Editing a minibinder against a cytidyltransferase-like domain-containing protein

Target, cytidyltransferase-like domain-containing protein: MSANMFIGRFQPPHKGHQAIFNTYLDKGEPILIAIRNVPTDEKNPLTALQVYYLWKEIYRDNALVQIMVIPDIKSVNYGRDVGYAVNEIEAPKEIQRISATFIRDEIKSGKTNWKNYVDSSVWDAIQQILLK

Starting binder: EKLRVYIFDAESNKSTTIEISGDNEEVGDIEELKKKHDADEVIRISADGSNHYLAFLKDGTMKILDSSGKVLVTFEADSVVVS

The predicted pose of the binder on its target:
């Protein structure tokens, strides 16, 4: 069986992320959503804990989904001579079609097209956080 | 058995997506892994999916381990990792 770990900021969680996660969940493969604990700023208006609860709500009844906050990362190094095959692979295309920046800009402007790209279970929570 | 690691939202797309392949049949001992790496916490990456572990070290480093405690991937917060 395979396991799948996804590291990101998720500002905010959106359907592009879910499309990728669901390809593995639909195969019965577990996932770990690993949220980088970055300081809030213009591009990161949600705290890591807020992102955690958004993912928890989206996947609230899915036992294959593990969610946690991790320390922020800047670099990745592979283990030397470990006897495992460690390969770089191409990122899935689904993430490229949905812009987190577009979603945030839409919310800040009081527009509603962002709802097409965000799970309805978290619309109210995201608006409460970002429009305060 | 495989562990895939996807890194989203890397600045300038410096993140990588990596796949760790291998046959690791043994379940690891969390407490022994914690002691071996002097880690604050060790968790199994998904309960039945694979025998891979995530270790959180005191210096803020995070590592992916196999069941024997071999380091497969190191994530660092504030430095470029040079092997």
């Amino acid at each position: 069986m395979s396991a799948n770990m996804f590291i990101g900021r998720f500002q905010p969680p959106h359907k592009g992320h879910q499309a990728i996660f669901n390809t593995y969940l639909d195969k019965g493969e577990p996932i770990l959503i690993a949220i980088r604990n970055v300081p809030t700023d213009e591009k990161n208006p949600l705290t890591a804990l807020q992102v955690y609860y958004l993912w928890k709500e989206i996947y609230r009844d899915n036992a294959l989904v593990q969610i946690m906050v991790i320390p922020d990362i800047k670099s990745v190094n592979y283990g030397r001579d470990v006897g495992y095959a460690v390969n770089e692979i191409e990122a899935p295309k689904e993430i490229q079609r949905i812009s987190a920046t577009f979603i945030r800009d839409e919310i800040k402007s009081g527009k509603t097209n962002w709802k097409n790209y965000v799970d309805s279970s978290v619309w109210d929570a995201i608006q409460q956080i970002l429009l305060k | 058995e495989k562990l895939r690691v996807y890194i989203f939202d890397a600045e300038s797309n410096k993140s990588t997506t990596i796949e760790i392949s291998g046959d690791n049949e043994e379940v690891g001992d969390i407490e022994e892994l914690k002691k071996k790496h002097d880690a604050d916490e060790v968790i199994r990456i998904s309960a039945d999916g694979s025998n891979h572990y995530l270790a959180f070290l005191k210096d803020g480093t995070m590592k992916i381990l196999d069941s024997s405690g071999k380091v497969l991937v190191t994530f660092e917060a504030d430095s470029v990792v040079v092997s």

Every structure and outcome here is a computed view of the interface, not a laboratory measurement.

1. Q: The starting binder, the first parent, takes tyrosine in place of Phe8, leucine in place of Gly49 and glutamate in place of Val73. Phe8 nestles among target Phe6, Phe10, His17, Ile20 and Phe21; the others only graze the target. Would this mutant lose grip? A: Yes, its predicted grip loosens greatly, and no reliable pose emerges. The largely nonpolar pocket may reject tyrosine's hydroxyl, though no edit is isolated.

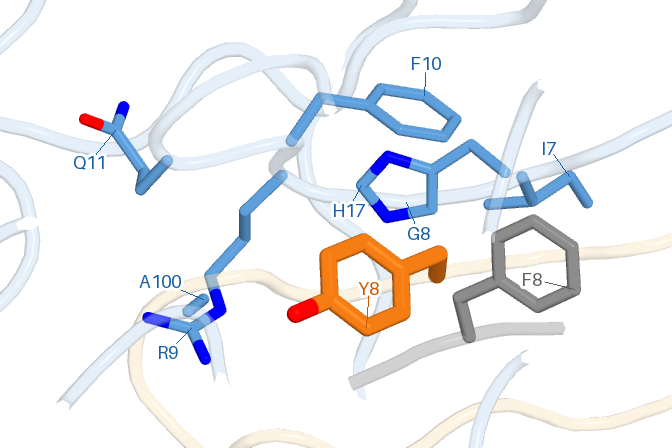
Tyrosine (orange) in place of Phe8 (gray), overlaid on the parent's pose, with target residues including Phe10 and His17 (blue). The close-ups each come from a single predicted structure, whose polar contacts are dashed; the text counts only contacts that most of the models share.

2. Q: Binder Arg4 hydrogen-bonds to target Asn4, lies against Tyr24 and pairs with Glu29; binder Ile43 touches target Met68, while binder Ile45 makes little contact. Would valine in place of Arg4, leucine in place of Ile43 and valine in place of Ile45 make the binder better? A: Probably not; it looks far worse. Val4 keeps only backbone bonds, suggesting that arginine's side-chain contacts are missed.

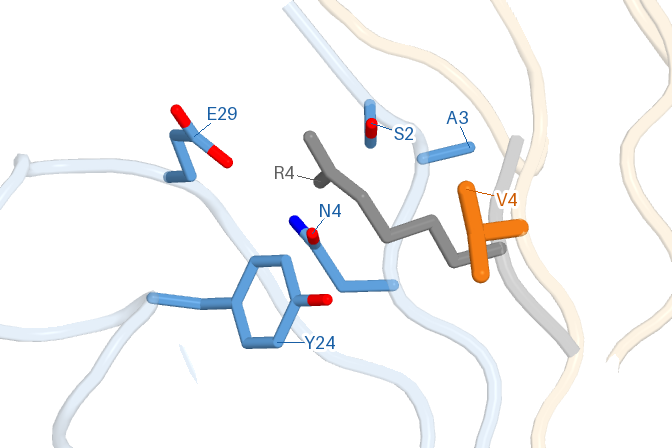
Valine in place of Arg4, with target Asn4, Tyr24 and Glu29.

3. Q: Binder Glu76 pairs backbones with target Lys74 and Ser75. Would leucine in its place tighten or loosen the grip? A: Loosen it sharply, in the prediction. The backbone bonds survive, so the contacts leave this unexplained.

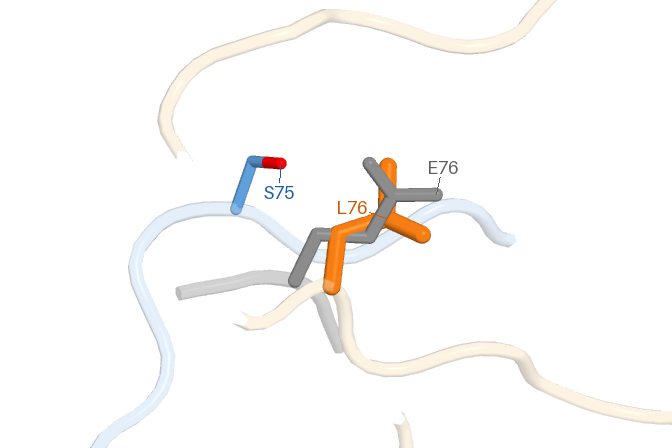
Leucine in place of Glu76, with target Ser75.

4. Q: Which direction does binding move with glutamate in place of Arg4, the salt-bridge partner of target Glu29? A: Steeply downward, as modelled. Glu4 hydrogen-bonds to target Tyr24 but loses the bridge and the bonds to target Ala3 and Asn4. A negative charge probably sits poorly near Glu29.

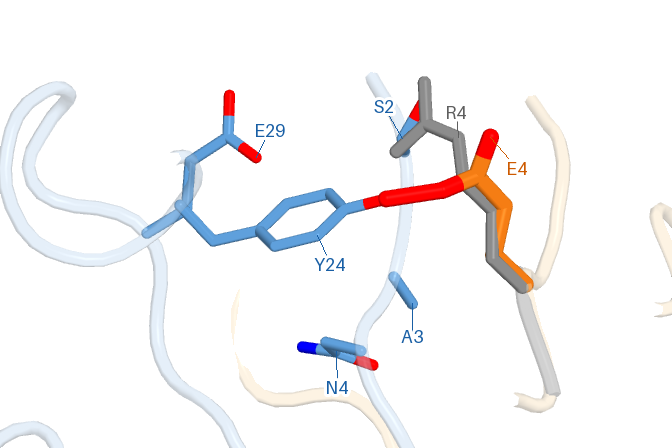
Glutamate in place of Arg4, with target Tyr24 and Glu29.

5. Q: Does isoleucine in place of Arg4, which reaches target Asn4, Tyr24 and Glu29, damage the interface? A: Yes, predicted binding suffers badly. Ile4 keeps the backbone pairing and touches target Ser2, but loses those partners. With valine and glutamate also faring poorly, the position seems to need length and positive charge.

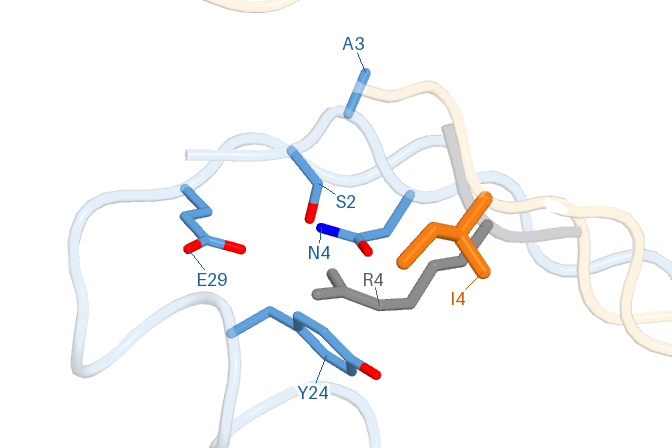
Isoleucine in place of Arg4, with target Ser2, Asn4 and Glu29.

6. Q: This mutant has arginine in place of Tyr6, histidine in place of Lys70 and glutamate in place of Ala77. Tyr6 touches target Phe6, Tyr24 and Pro92, Lys70 meets target Val82, and Ala77 makes little contact. Would it lose grip? A: Yes, the computed grip is far looser. Arg6 finds target Ile20 and Ile89 but loses Pro92 and Tyr24, including the Tyr24 hydrogen bond; binder His70 has no steady partner. An aromatic ring may suit this aromatic patch better.

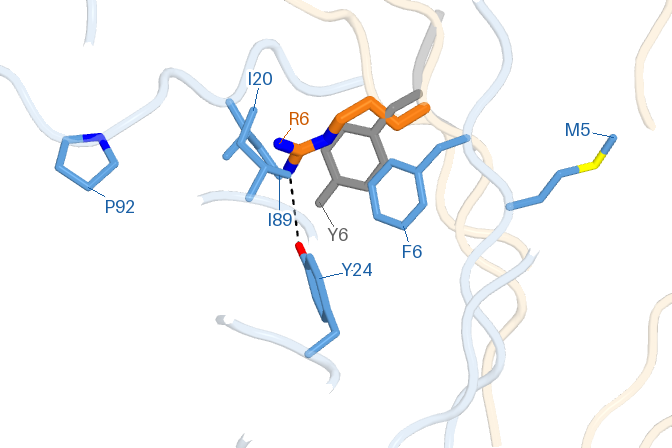
Arginine in place of Tyr6, with target Phe6, Ile20 and Tyr24.

7. Q: Binder Ser15 has no steady contact, Arg44 brushes target Gln66, and loop residue Ser46 touches target Pro30. Would threonine in place of Ser15, glutamate in place of Arg44 and proline in place of Ser46 make the binder better? A: Probably, yes; this becomes the parent. Thr15 pairs backbones with target Ile89 and touches Ala91, while binder Pro46 rests on target Leu32 and Gln66. Either gain could help; binder Glu44 makes no lasting contact.

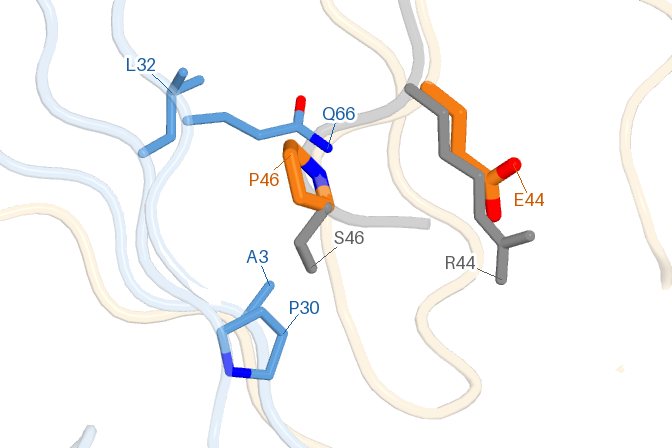
Proline in place of Ser46 and glutamate in place of Arg44, with target Pro30, Leu32 and Gln66.

8. Q: Binder Thr17 pairs backbones with target Asn87 and leans on Ile89. Would leucine in its place tighten or loosen the grip? A: Tighten it, by prediction, and the edit is kept. The partners are unchanged, but a larger nonpolar side chain plausibly covers target Ile89 better.

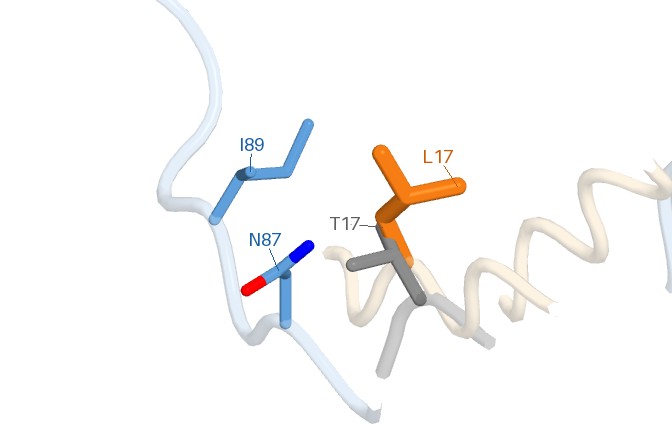
Leucine in place of Thr17, with target Asn87 and Ile89.

9. Q: Which direction does binding move with asparagine in place of Lys14, which skims target Glu88? A: Nowhere; predicted binding stays about flat, and the parent stands. Asn14 has no steady contact, and binder Glu11 loses its salt bridge to target Arg9, apparently at little cost.

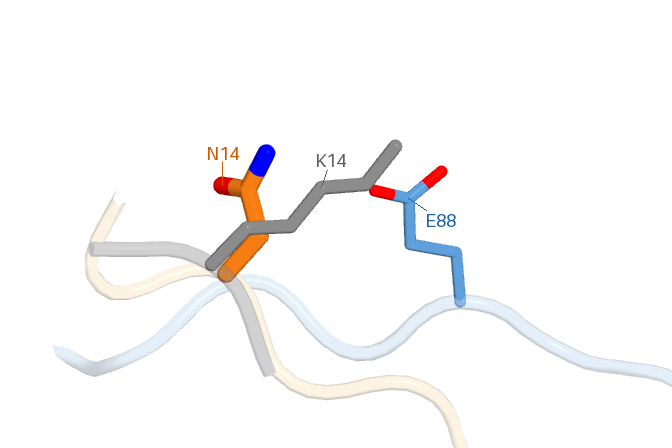
Asparagine in place of Lys14, with target Glu88.

10. Q: In the binder's loops, Ala47 touches target Ala3, and Asp78 lies near like-charged target Asp72. Do serine in place of Ala47 and lysine in place of Asp78 damage the interface? A: No, binding is expected to benefit, and both edits join the parent. Ser47 still touches Ala3, while Lys78 pairs backbones with target Asp72 and lies along Asp72, Ile73 and Lys74. Relieved charge repulsion probably contributes, though neither edit is tested alone.

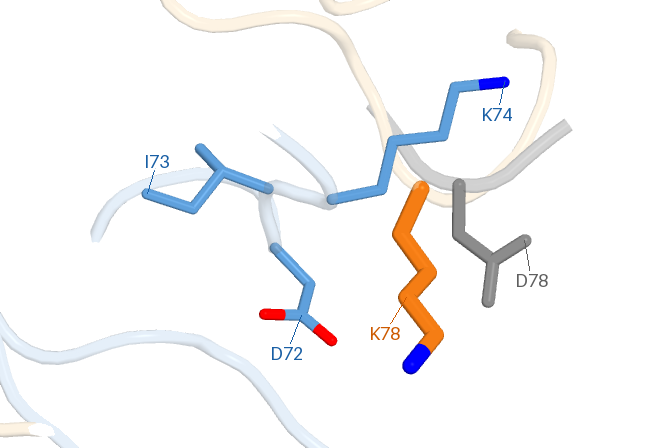
Lysine in place of Asp78, with target Asp72, Ile73 and Lys74.

11. Q: Binder Ile18 touches target Tyr78, and binder Leu72 touches target Tyr84. With methionine in place of Ile18 and phenylalanine in place of Leu72, would the mutant lose grip? A: Yes, the modelled grip loosens. Met18 shifts to target Val76 and Val86, and binder Phe72 bonds to the backbone of target Gly79. Lost packing against the tyrosines may be the cost.

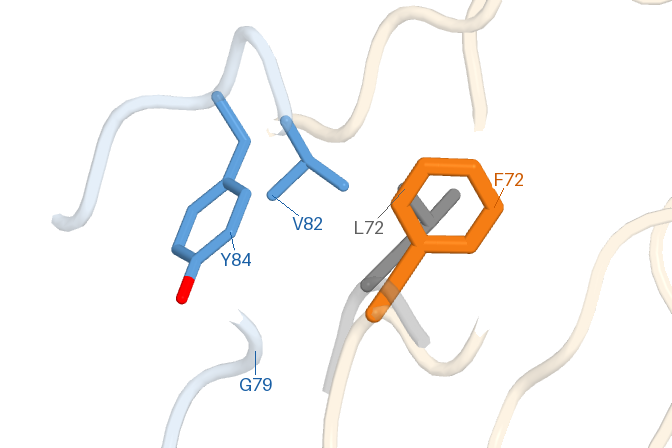
Phenylalanine in place of Leu72, with target Gly79, Val82 and Tyr84.

12. Q: Would threonine in place of Leu17, which rests against target Ile89, make the binder better? A: Probably not; the reversal looks worse. Thr17 adds a hydrogen bond to that residue's backbone, yet nonpolar coverage seems to be worth more.

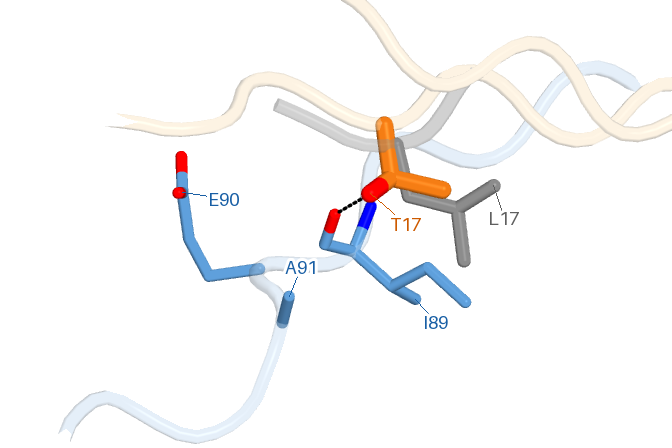
Threonine in place of Leu17, with target Ile89, Glu90 and Ala91.

13. Q: Binder Glu11 grazes target Arg9, Leu17 covers target Ile89, and Phe56 meets target Met68 and Pro71. Would proline in place of Glu11, phenylalanine in place of Leu17 and arginine in place of Phe56 tighten or loosen the grip? A: Loosen it, as computed. Pro11 hardly reaches the target, Phe17 keeps its partner, and Arg56 loses target Met68. Charge may suit that nonpolar patch poorly, but any of the edits could be responsible.

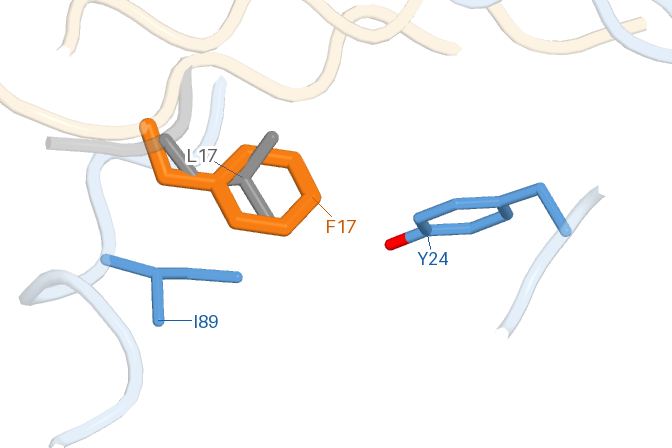
Phenylalanine in place of Leu17, with target Tyr24 and Ile89.

14. Q: Binder Val5 brushes target Met5 and Ile7, while binder Phe8 fills the target's aromatic pocket. Which direction does binding move with aspartate in place of Val5 and glutamine in place of Phe8? A: Far downward in the prediction, with no dependable pose. Both edits put polar groups against nonpolar surfaces, where shedding water is probably costly.

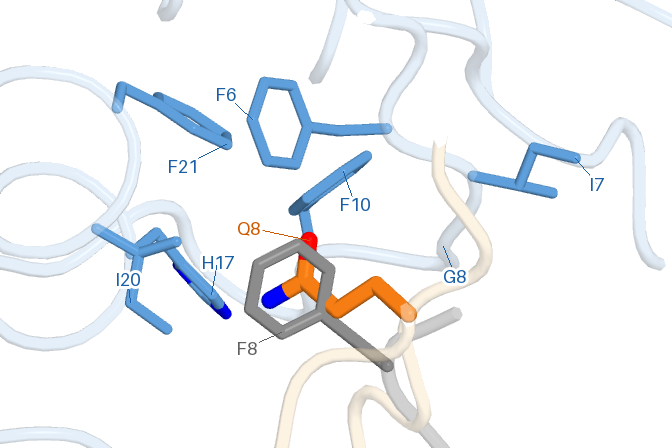
Glutamine in place of Phe8, with target Phe6, Phe10, His17, Ile20 and Phe21.

15. Q: Binder Lys14 now touches target Glu90, and binder Val73 skirts target Val76, Asn77 and Tyr78. Do serine in place of Lys14 and tyrosine in place of Val73 damage the interface? A: Yes, predicted binding suffers. Ser14 loses contact, while Tyr73 presses on target Val76 and Tyr78. Since an earlier parent tolerates losing Lys14, tyrosine's bulk is a suspect, though unproven.

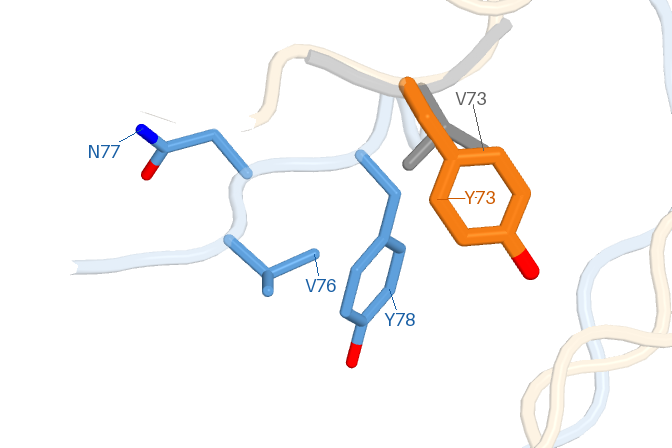
Tyrosine in place of Val73, with target Val76, Asn77 and Tyr78.

16. Q: Binder Asn24 grazes target Tyr84; binder Glu76, besides its backbone pairing, now hydrogen-bonds to target Ser75 and Asn77. With leucine in place of Asn24 and proline in place of Glu76, would the mutant lose grip? A: Yes, its grip is expected to loosen. Leu24 has no steady contact, and Pro76 keeps only a backbone bond to target Lys74. Proline lacks a backbone NH and, like leucine earlier, a polar side chain, which may explain the decline.

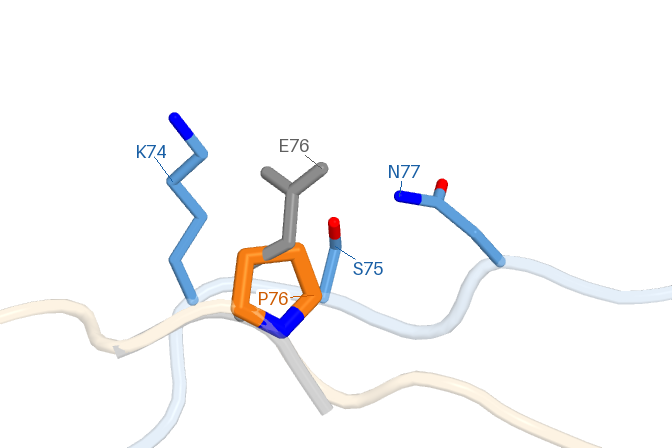
Proline in place of Glu76, with target Lys74, Ser75 and Asn77.

17. Q: Would glutamine in place of Met62, which lies against target Ile70 and Pro71, make the binder better? A: Probably not; it looks about unchanged, so the parent stays. Gln62 keeps those contacts and hydrogen-bonds to the backbone of target Pro71, perhaps offsetting its less oily surface.

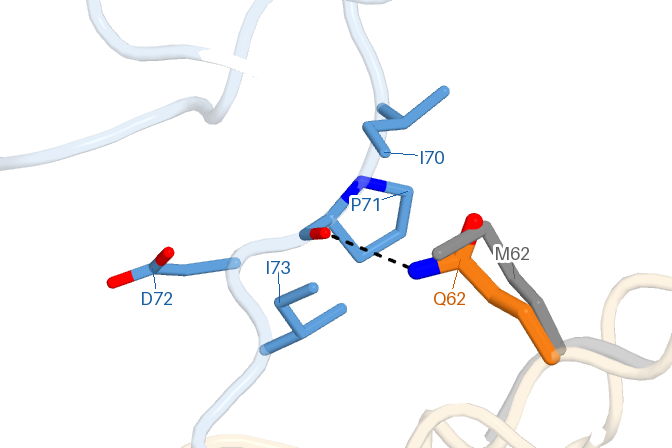
Glutamine in place of Met62, with target Ile70 and Pro71.

The best design is mutant 10, predicted to be far better than the start, with a confidently modelled interface. It carries Thr15, Leu17, Glu44, Pro46, Ser47 and Lys78.

Final binder: EKLRVYIFDAESNKTTLIEISGDNEEVGDIEELKKKHDADEVIEIPSDGSNHYLAFLKDGTMKILDSSGKVLVTFEAKSVVVS

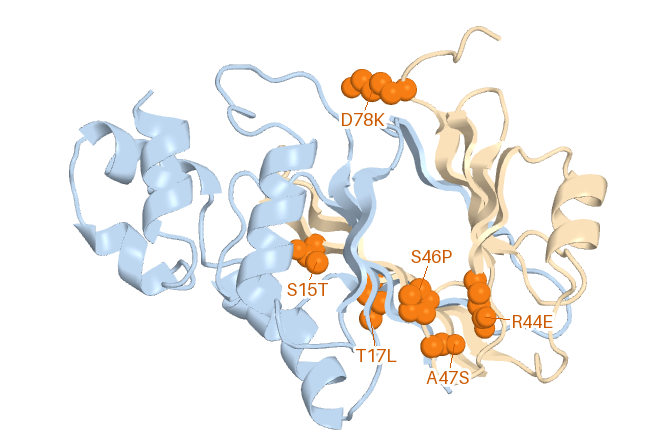
The final complex, with the target pale blue, the binder pale orange and the changed side chains as orange spheres.

The predictions favor a binder whose strands pair backbones with the target around binder positions 2–8, 15–21 and 74–78. Single edits support long, positive arginine at 4, nonpolar leucine at 17 and polar glutamate at 76. Combined edits suggest, less firmly, keeping aromatic Tyr6, Phe8 and Phe56 and aliphatic Val5, Ile18, Leu72 and Val73, and adding Thr15, Pro46 and Lys78. Binder positions 14 and 62 tolerate asparagine and glutamine, respectively. The predictions disfavor acidic side chains facing target Glu29 or Asp72, polar groups in the pocket around target Phe10 and Phe21, and proline where a binder strand must donate a backbone hydrogen bond.